Mutating a minibinder against a DUF2141 domain-containing protein

The target was a DUF2141 domain-containing protein from Cytophagales.

Target sequence: MKQFKLIGIGILLIAFNSFAQEEKESINITLKIEGIKAQQGQLMIRVFNTNVNYPDQAFRDVIVDLKNEQSDIYKVENLPAGDYAIIIYQDLNSNNNIDIGMMGPEEPLGYSNNASNPYGPAPYESAKMSFQKDRMLTVTLK

Starting binder sequence: PIKGMREIWKEQYKKRLVMVVYLMDKYIKNKYNGDGDGDENEEILKIIIKLLIHLYYYKKQYLN

Predicted structure:
Amino acid sequence: MKQFKLIGIGILLIAFNSFAQEEKESINITLKIEGIKAQQGQLMIRVFNTNVNYPDQAFRDVIVDLKNEQSDIYKVENLPAGDYAIIIYQDLNSNNNIDIGMMGPEEPLGYSNNASNPYGPAPYESAKMSFQKDRMLTVTLK
Amino acid sequence: PIKGMREIWKEQYKKRLVMVVYLMDKYIKNKYNGDGDGDENEEILKIIIKLLIHLYYYKKQYLN
């Protein structure tokens, strides 16, 4: 009887659906950050999940005191799978805000997706990336 | 709390407007009165141009 092969296919499809559903529960973002000035101040990692809140109200903030930190690799853990834009700046005076002068940013600043804009915040759509699984990216602060 | 990035940029846009007017007035007065040397007046003009570029692109991108 060749019907037992079809039963095995059915079981495989059920396991595949369970496997695919598990992959969408949460994801981790691994960030390699280039351009940190000598270990000074704090690193602000700001994760945005909507255009409406970008660039002002982050969905997740990770703040790293750089006084005792030597790593250039950081993680944002346990995010829902989805689209995110990420802003990273080095807050040199630890006032939590990016310092902007008349000629643009005065602290190291970078965006996900290699987005940039010397004349204002980079657009959300330029910085947005899809994170449906764990993912690593490089952000260069300039 | 973390101050909104749009608010920070908008405040700098307003400061750039004031600075351009000030520097243009200084540049014109230097030329009219023969004040300042050529290197100083050239540097003032370079700053004016940089500020005008910042004003143009910020307005185009965020004030339309």

All structures and binding outcomes here were predicted by computer, and none came from an experiment.

Ile2 to Arg with Gly4 to Ser was predicted to preserve the starting design's affinity, so the start remained the incumbent. The binder's Ile2 had rested against target Met44 and Arg46. Arginine formed a salt bridge with target Asp61 but sat near the positive Arg46, so attraction and repulsion may have cancelled. Ser4 made fuller contact with target Asp56.

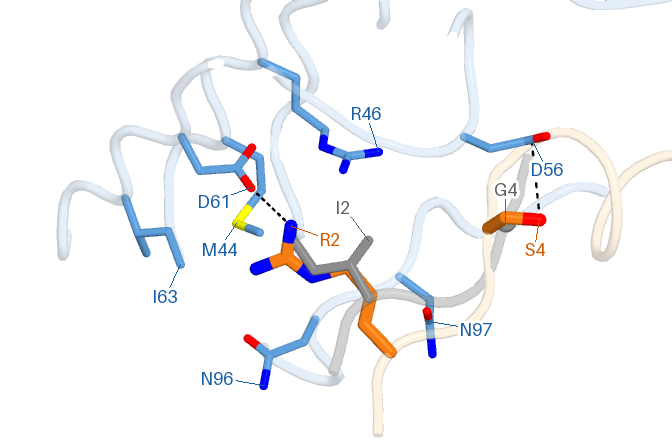
Ile2 to Arg and Gly4 to Ser near target Arg46, Asp56 and Asp61, with old side chains gray, new ones orange and target residues blue. The close-ups each come from a single predicted structure, whose polar contacts are dashed; a bond that most other predictions lack is treated as absent in the text.

With Gln12 to Tyr and Tyr57 to Phe, predicted binding went down. In the binder's first helix, Tyr12 kept glutamine's hydrogen bond to the target backbone at Ile100 but lost the one at Met102. In the second helix, Phe57 still lay against target Tyr119. The bulkier residue at 12 may have fitted poorly, though neither mutation was tried alone.

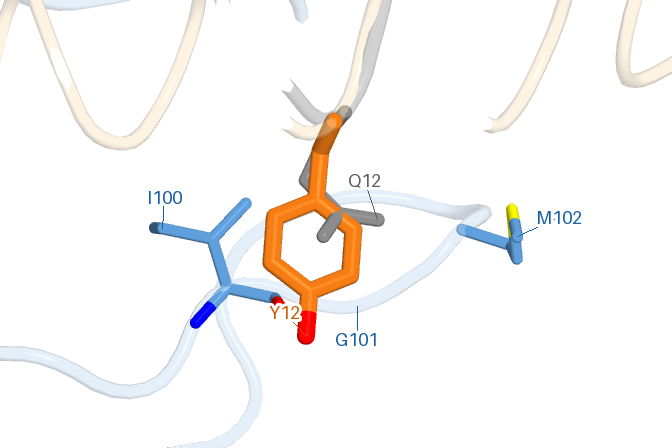
Gln12 to Tyr beside target Ile100, Gly101 and Met102.

Modelled binding for the Arg6 to Trp, Lys50 to Leu mutant seemed weaker than the incumbent's. Tryptophan kept arginine's hydrogen bonds and reached target Pro121, but gave up the salt bridge to target Asp56. Leu50 touched target Met103, as lysine had. Together, these more hydrophobic side chains did not pay off.

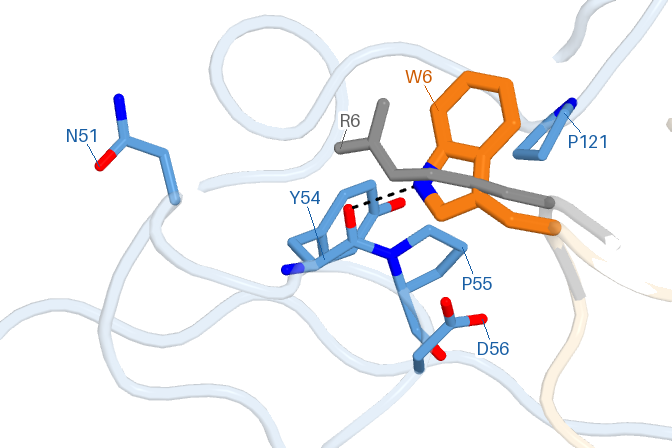
Arg6 to Trp near target Tyr54, Pro55, Asp56 and Pro121.

Arg6 to Ser with Tyr57 to Glu was a predicted improvement, and this mutant became the incumbent. Serine also gave up the salt bridge, but its hydroxyl hydrogen-bonded to target Asp56 while its backbone bond there held. A short polar side chain plausibly suited that loop. Glu57 stayed against target Tyr119, and binder Tyr62 gained a hydrogen bond to target Asn117. Either mutation could have been responsible.

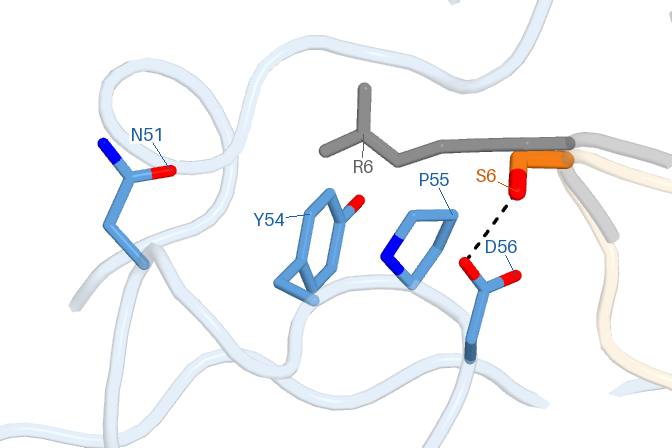
Arg6 to Ser beside target Tyr54, Pro55 and Asp56.

Glu7 to Gln with Gln12 to Ala was expected to leave affinity unchanged, and was not kept. Binder position 7 only grazed target Asp56 either way. Alanine still touched target Ile100 but lost glutamine's hydrogen bonds to the target backbone, which suggested that they were dispensable.

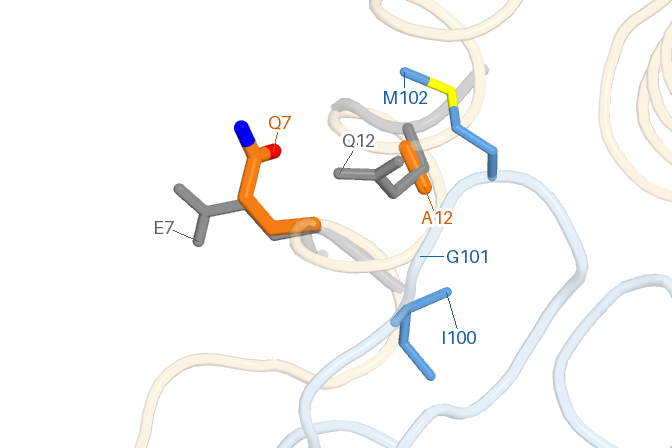
Gln12 to Ala and Glu7 to Gln, with target Ile100, Gly101 and Met102.

With Ile2 to Arg and His54 to Phe, computed binding fell sharply. Arg2 again sat near target Arg46, now without a compensating salt bridge. His54 had touched both Met103 and Tyr119 on the target, whereas phenylalanine kept only Tyr119, and binder Trp9 lost target Gly104 and Tyr119. Since Arg2 had been tolerated earlier, the larger ring at 54 was the likelier cause, though charge repulsion may have contributed.

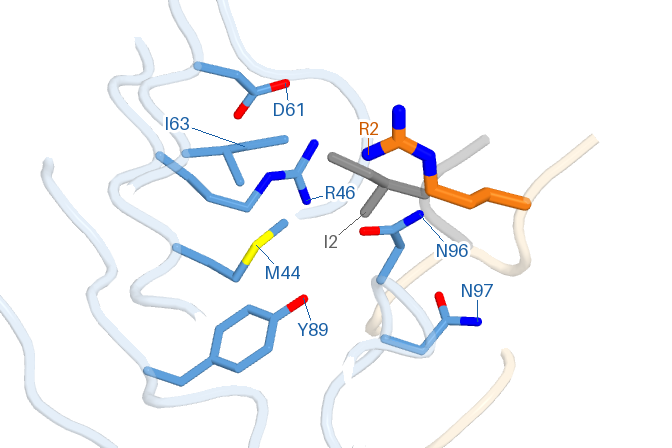
Ile2 to Arg near target Met44, Arg46 and Asp61.

Predicted affinity for the Trp9 to Tyr, Ile47 to Arg mutant came out below the incumbent's. The broad tryptophan ring had spanned two target loops. Tyrosine held on to their Ile100, Gly120 and Pro121 but lost Gly104, Pro105 and Tyr119. Binder position 47 remained at the fringe of target Met103. The smaller ring may have cost useful packing, but the added charge could not be ruled out.

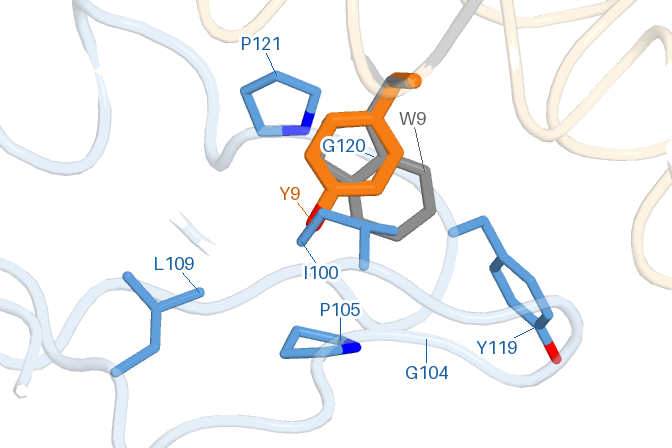
Trp9 to Tyr among target Ile100, Pro105, Tyr119 and Pro121.

His54 to Leu with Tyr62 to Phe was a probable gain in modelled binding, and both mutations were carried forward. Leucine kept contact with target Met103 and Tyr119, plausibly offering those largely nonpolar side chains a better partner than histidine. Phe62 stayed on target Gly120 and Pro121 without tyrosine's hydrogen bonds to Asn117 and the Pro121 backbone. Burying fewer polar atoms may have helped, but the contacts alone did not explain the gain.

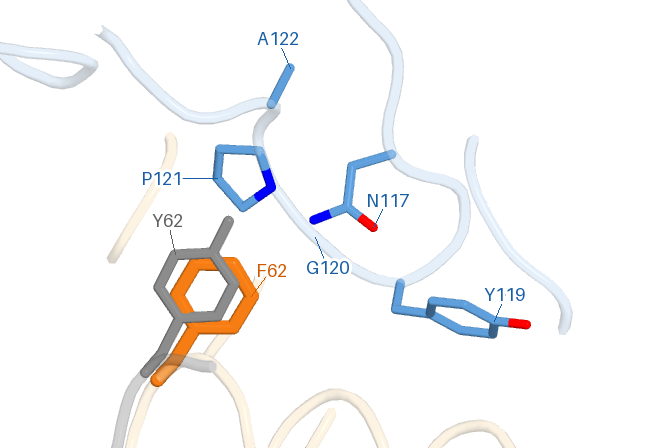
Tyr62 to Phe beside target Asn117, Gly120 and Pro121.

Ser6 to Tyr with Trp9 to Thr was predicted to reduce affinity greatly relative to the new incumbent. The mutant could not be placed reliably on the target, so its contacts were unknown. Threonine was probably too small to replace tryptophan between the target's loops, and tyrosine may have been too long to copy serine's hydrogen bond to target Asp56.

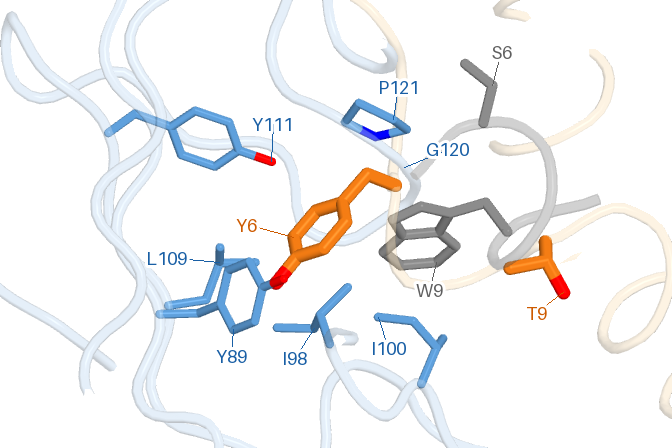
Trp9 to Thr and Ser6 to Tyr laid onto the incumbent's pose, with target Ile98, Ile100, Leu109 and Pro121.

With Ile8 to Leu and Ile53 to Glu, predicted binding stayed put, as did the incumbent. Leu8 kept target Asn97 but let go of Ile100. Glu53 packed against and hydrogen-bonded to target Tyr119, which isoleucine had only brushed, while binder Lys50 lost target Met103. Gains and losses may have balanced.

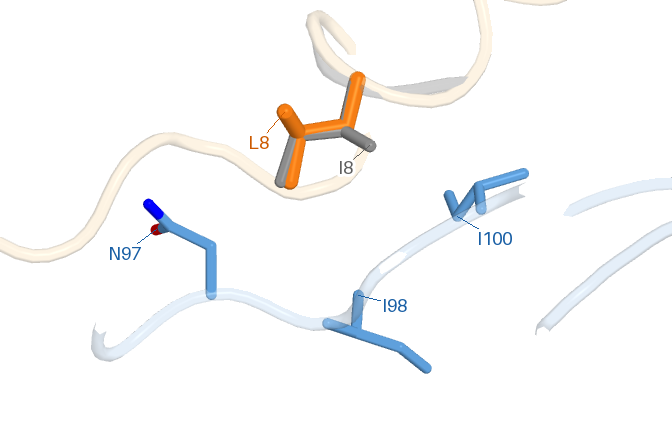
Ile8 to Leu beside target Asn97, Ile98 and Ile100.

Computed affinity for the Ile47 to Thr, Ile53 to Glu mutant seemed level with the incumbent's, so it was not adopted. Thr47, like isoleucine, hardly reached target Met103. Glu53 again bonded to target Tyr119, and binder Lys50 again left Met103, reinforcing the impression of an even trade.

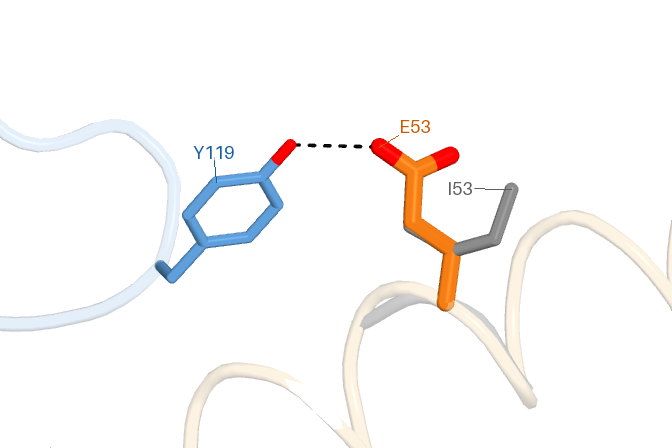
Ile53 to Glu beside target Tyr119.

Leu54 to Asn with Phe62 to Ile was a large predicted impairment. Polar asparagine kept target Tyr119 but lost Met103, as Phe54 had. Isoleucine made no lasting target contact where the flat ring of Phe62 had covered Gly120 and Pro121. Either loss of nonpolar packing could have mattered.

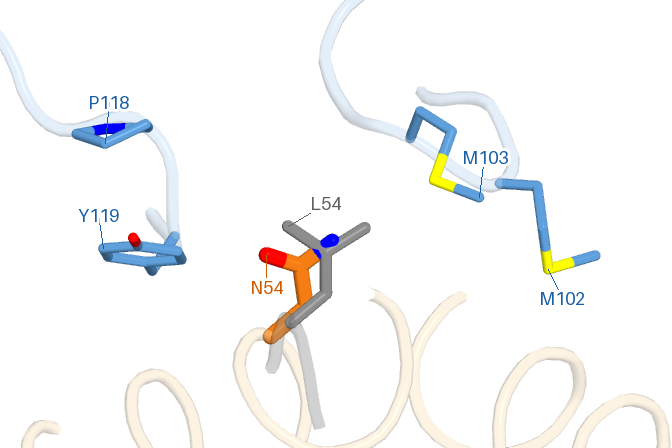
Leu54 to Asn near target Met103 and Tyr119.

Ile2 to Pro with Ile8 to Val was expected to lower affinity. Proline retained the contacts with target Met44 and Arg46, while the shorter valine kept target Ile100 but no longer reached Asn97. That gap, or proline's stiffening of the binder's opening loop, may have been the cause.

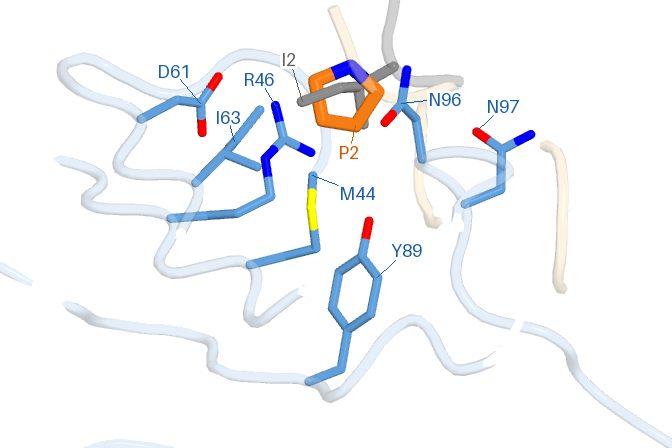
Ile2 to Pro near target Met44 and Arg46.

With Trp9 to Tyr and Glu57 to Phe, modelled binding held steady, and the incumbent stayed. Tyr9 again lost target Pro105 and Tyr119, while Phe57 remained against Tyr119. Binder Gln12 and Arg16 gained hydrogen bonds to the target backbone at Ile100 and Gly101, respectively, which perhaps compensated. Tyrosine at 9 thus appeared tolerable in some settings.

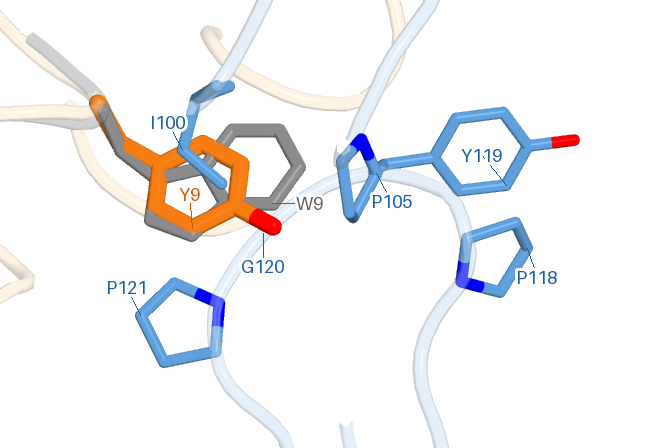
Trp9 to Tyr with target Ile100, Pro105, Tyr119 and Gly120.

Predicted binding for the Ile8 to Pro, Tyr58 to Ala mutant looked far weaker than the incumbent's. Position 8 traded target Asn97 for Ile98, the backbone bond of binder Lys3 moved from target Asn97 to Arg46, and binder Trp9 lost target Tyr119. Proline lacks the amide hydrogen a helix relies on, so it may have distorted the first helix. Position 58 scarcely met the target either way, though alanine could have affected the binder's own fold.

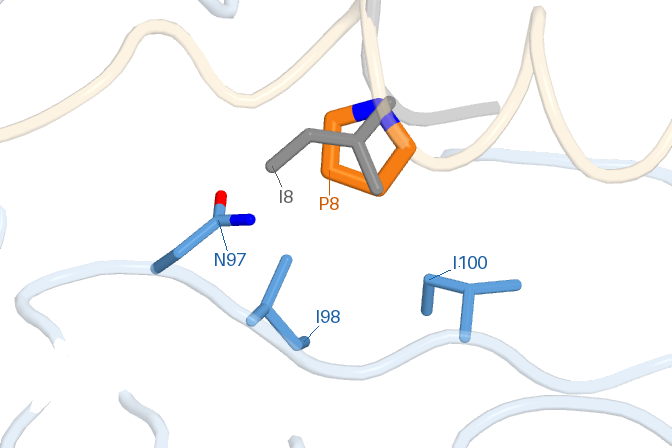
Ile8 to Pro beside target Asn97, Ile98 and Ile100.

Arg16 to Ala with Glu57 to Ile was a major setback for computed binding. Alanine still touched target Met102 but could not make arginine's hydrogen bond to its backbone. Ile57 stayed against target Tyr119. The missing bond was the most visible explanation, although removing the glutamate may also have counted.

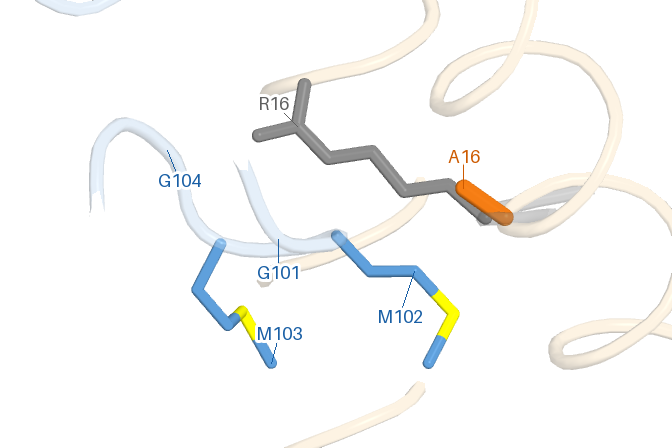
Arg16 to Ala near target Gly101, Met102 and Met103.

The best design overall carried Arg6 to Ser, His54 to Leu, Tyr57 to Glu and Tyr62 to Phe. It was predicted to bind far better than the start, with a confidently modelled interface.

Final binder sequence: PIKGMSEIWKEQYKKRLVMVVYLMDKYIKNKYNGDGDGDENEEILKIIIKLLILLYEYKKQFLN

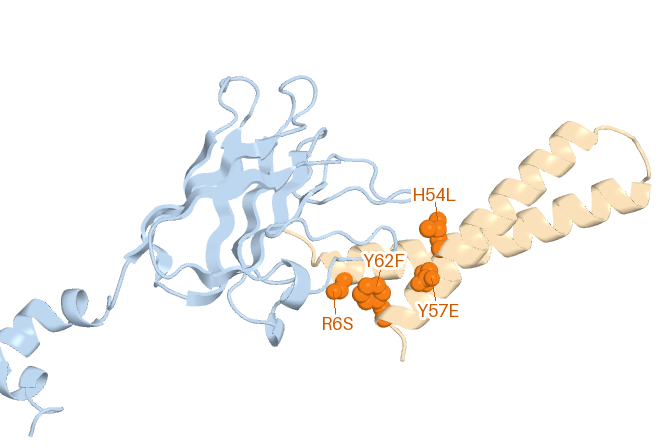
The whole final complex, with the target pale blue, the binder pale orange and side chains that differ from the start as orange spheres.

The predictions favored a binder that covered the target's Ile100 to Pro105 and Tyr119 to Pro121 loops with nonpolar side chains. On the binder, that meant a large aromatic at 9, with tryptophan reaching furthest, leucine at 54 touching both target Met103 and Tyr119, and phenylalanine at 62. Binder Met5, Met19 and Leu51 added packing but were never varied. Around these, the favored pattern was serine at 6 for target Asp56, arginine at 16 for the backbone of target Met102, glutamate at 57, and isoleucine or leucine at 8. Positions 4, 7 and 53 accepted the changes tried, and 12 accepted alanine.

The predictions argued against proline in the first helix, a small residue at 9 or 16, aromatics at 6, phenylalanine or asparagine at 54, and losing the ring at 62. Because the mutations always came in pairs, each of these single-position preferences remained an inference.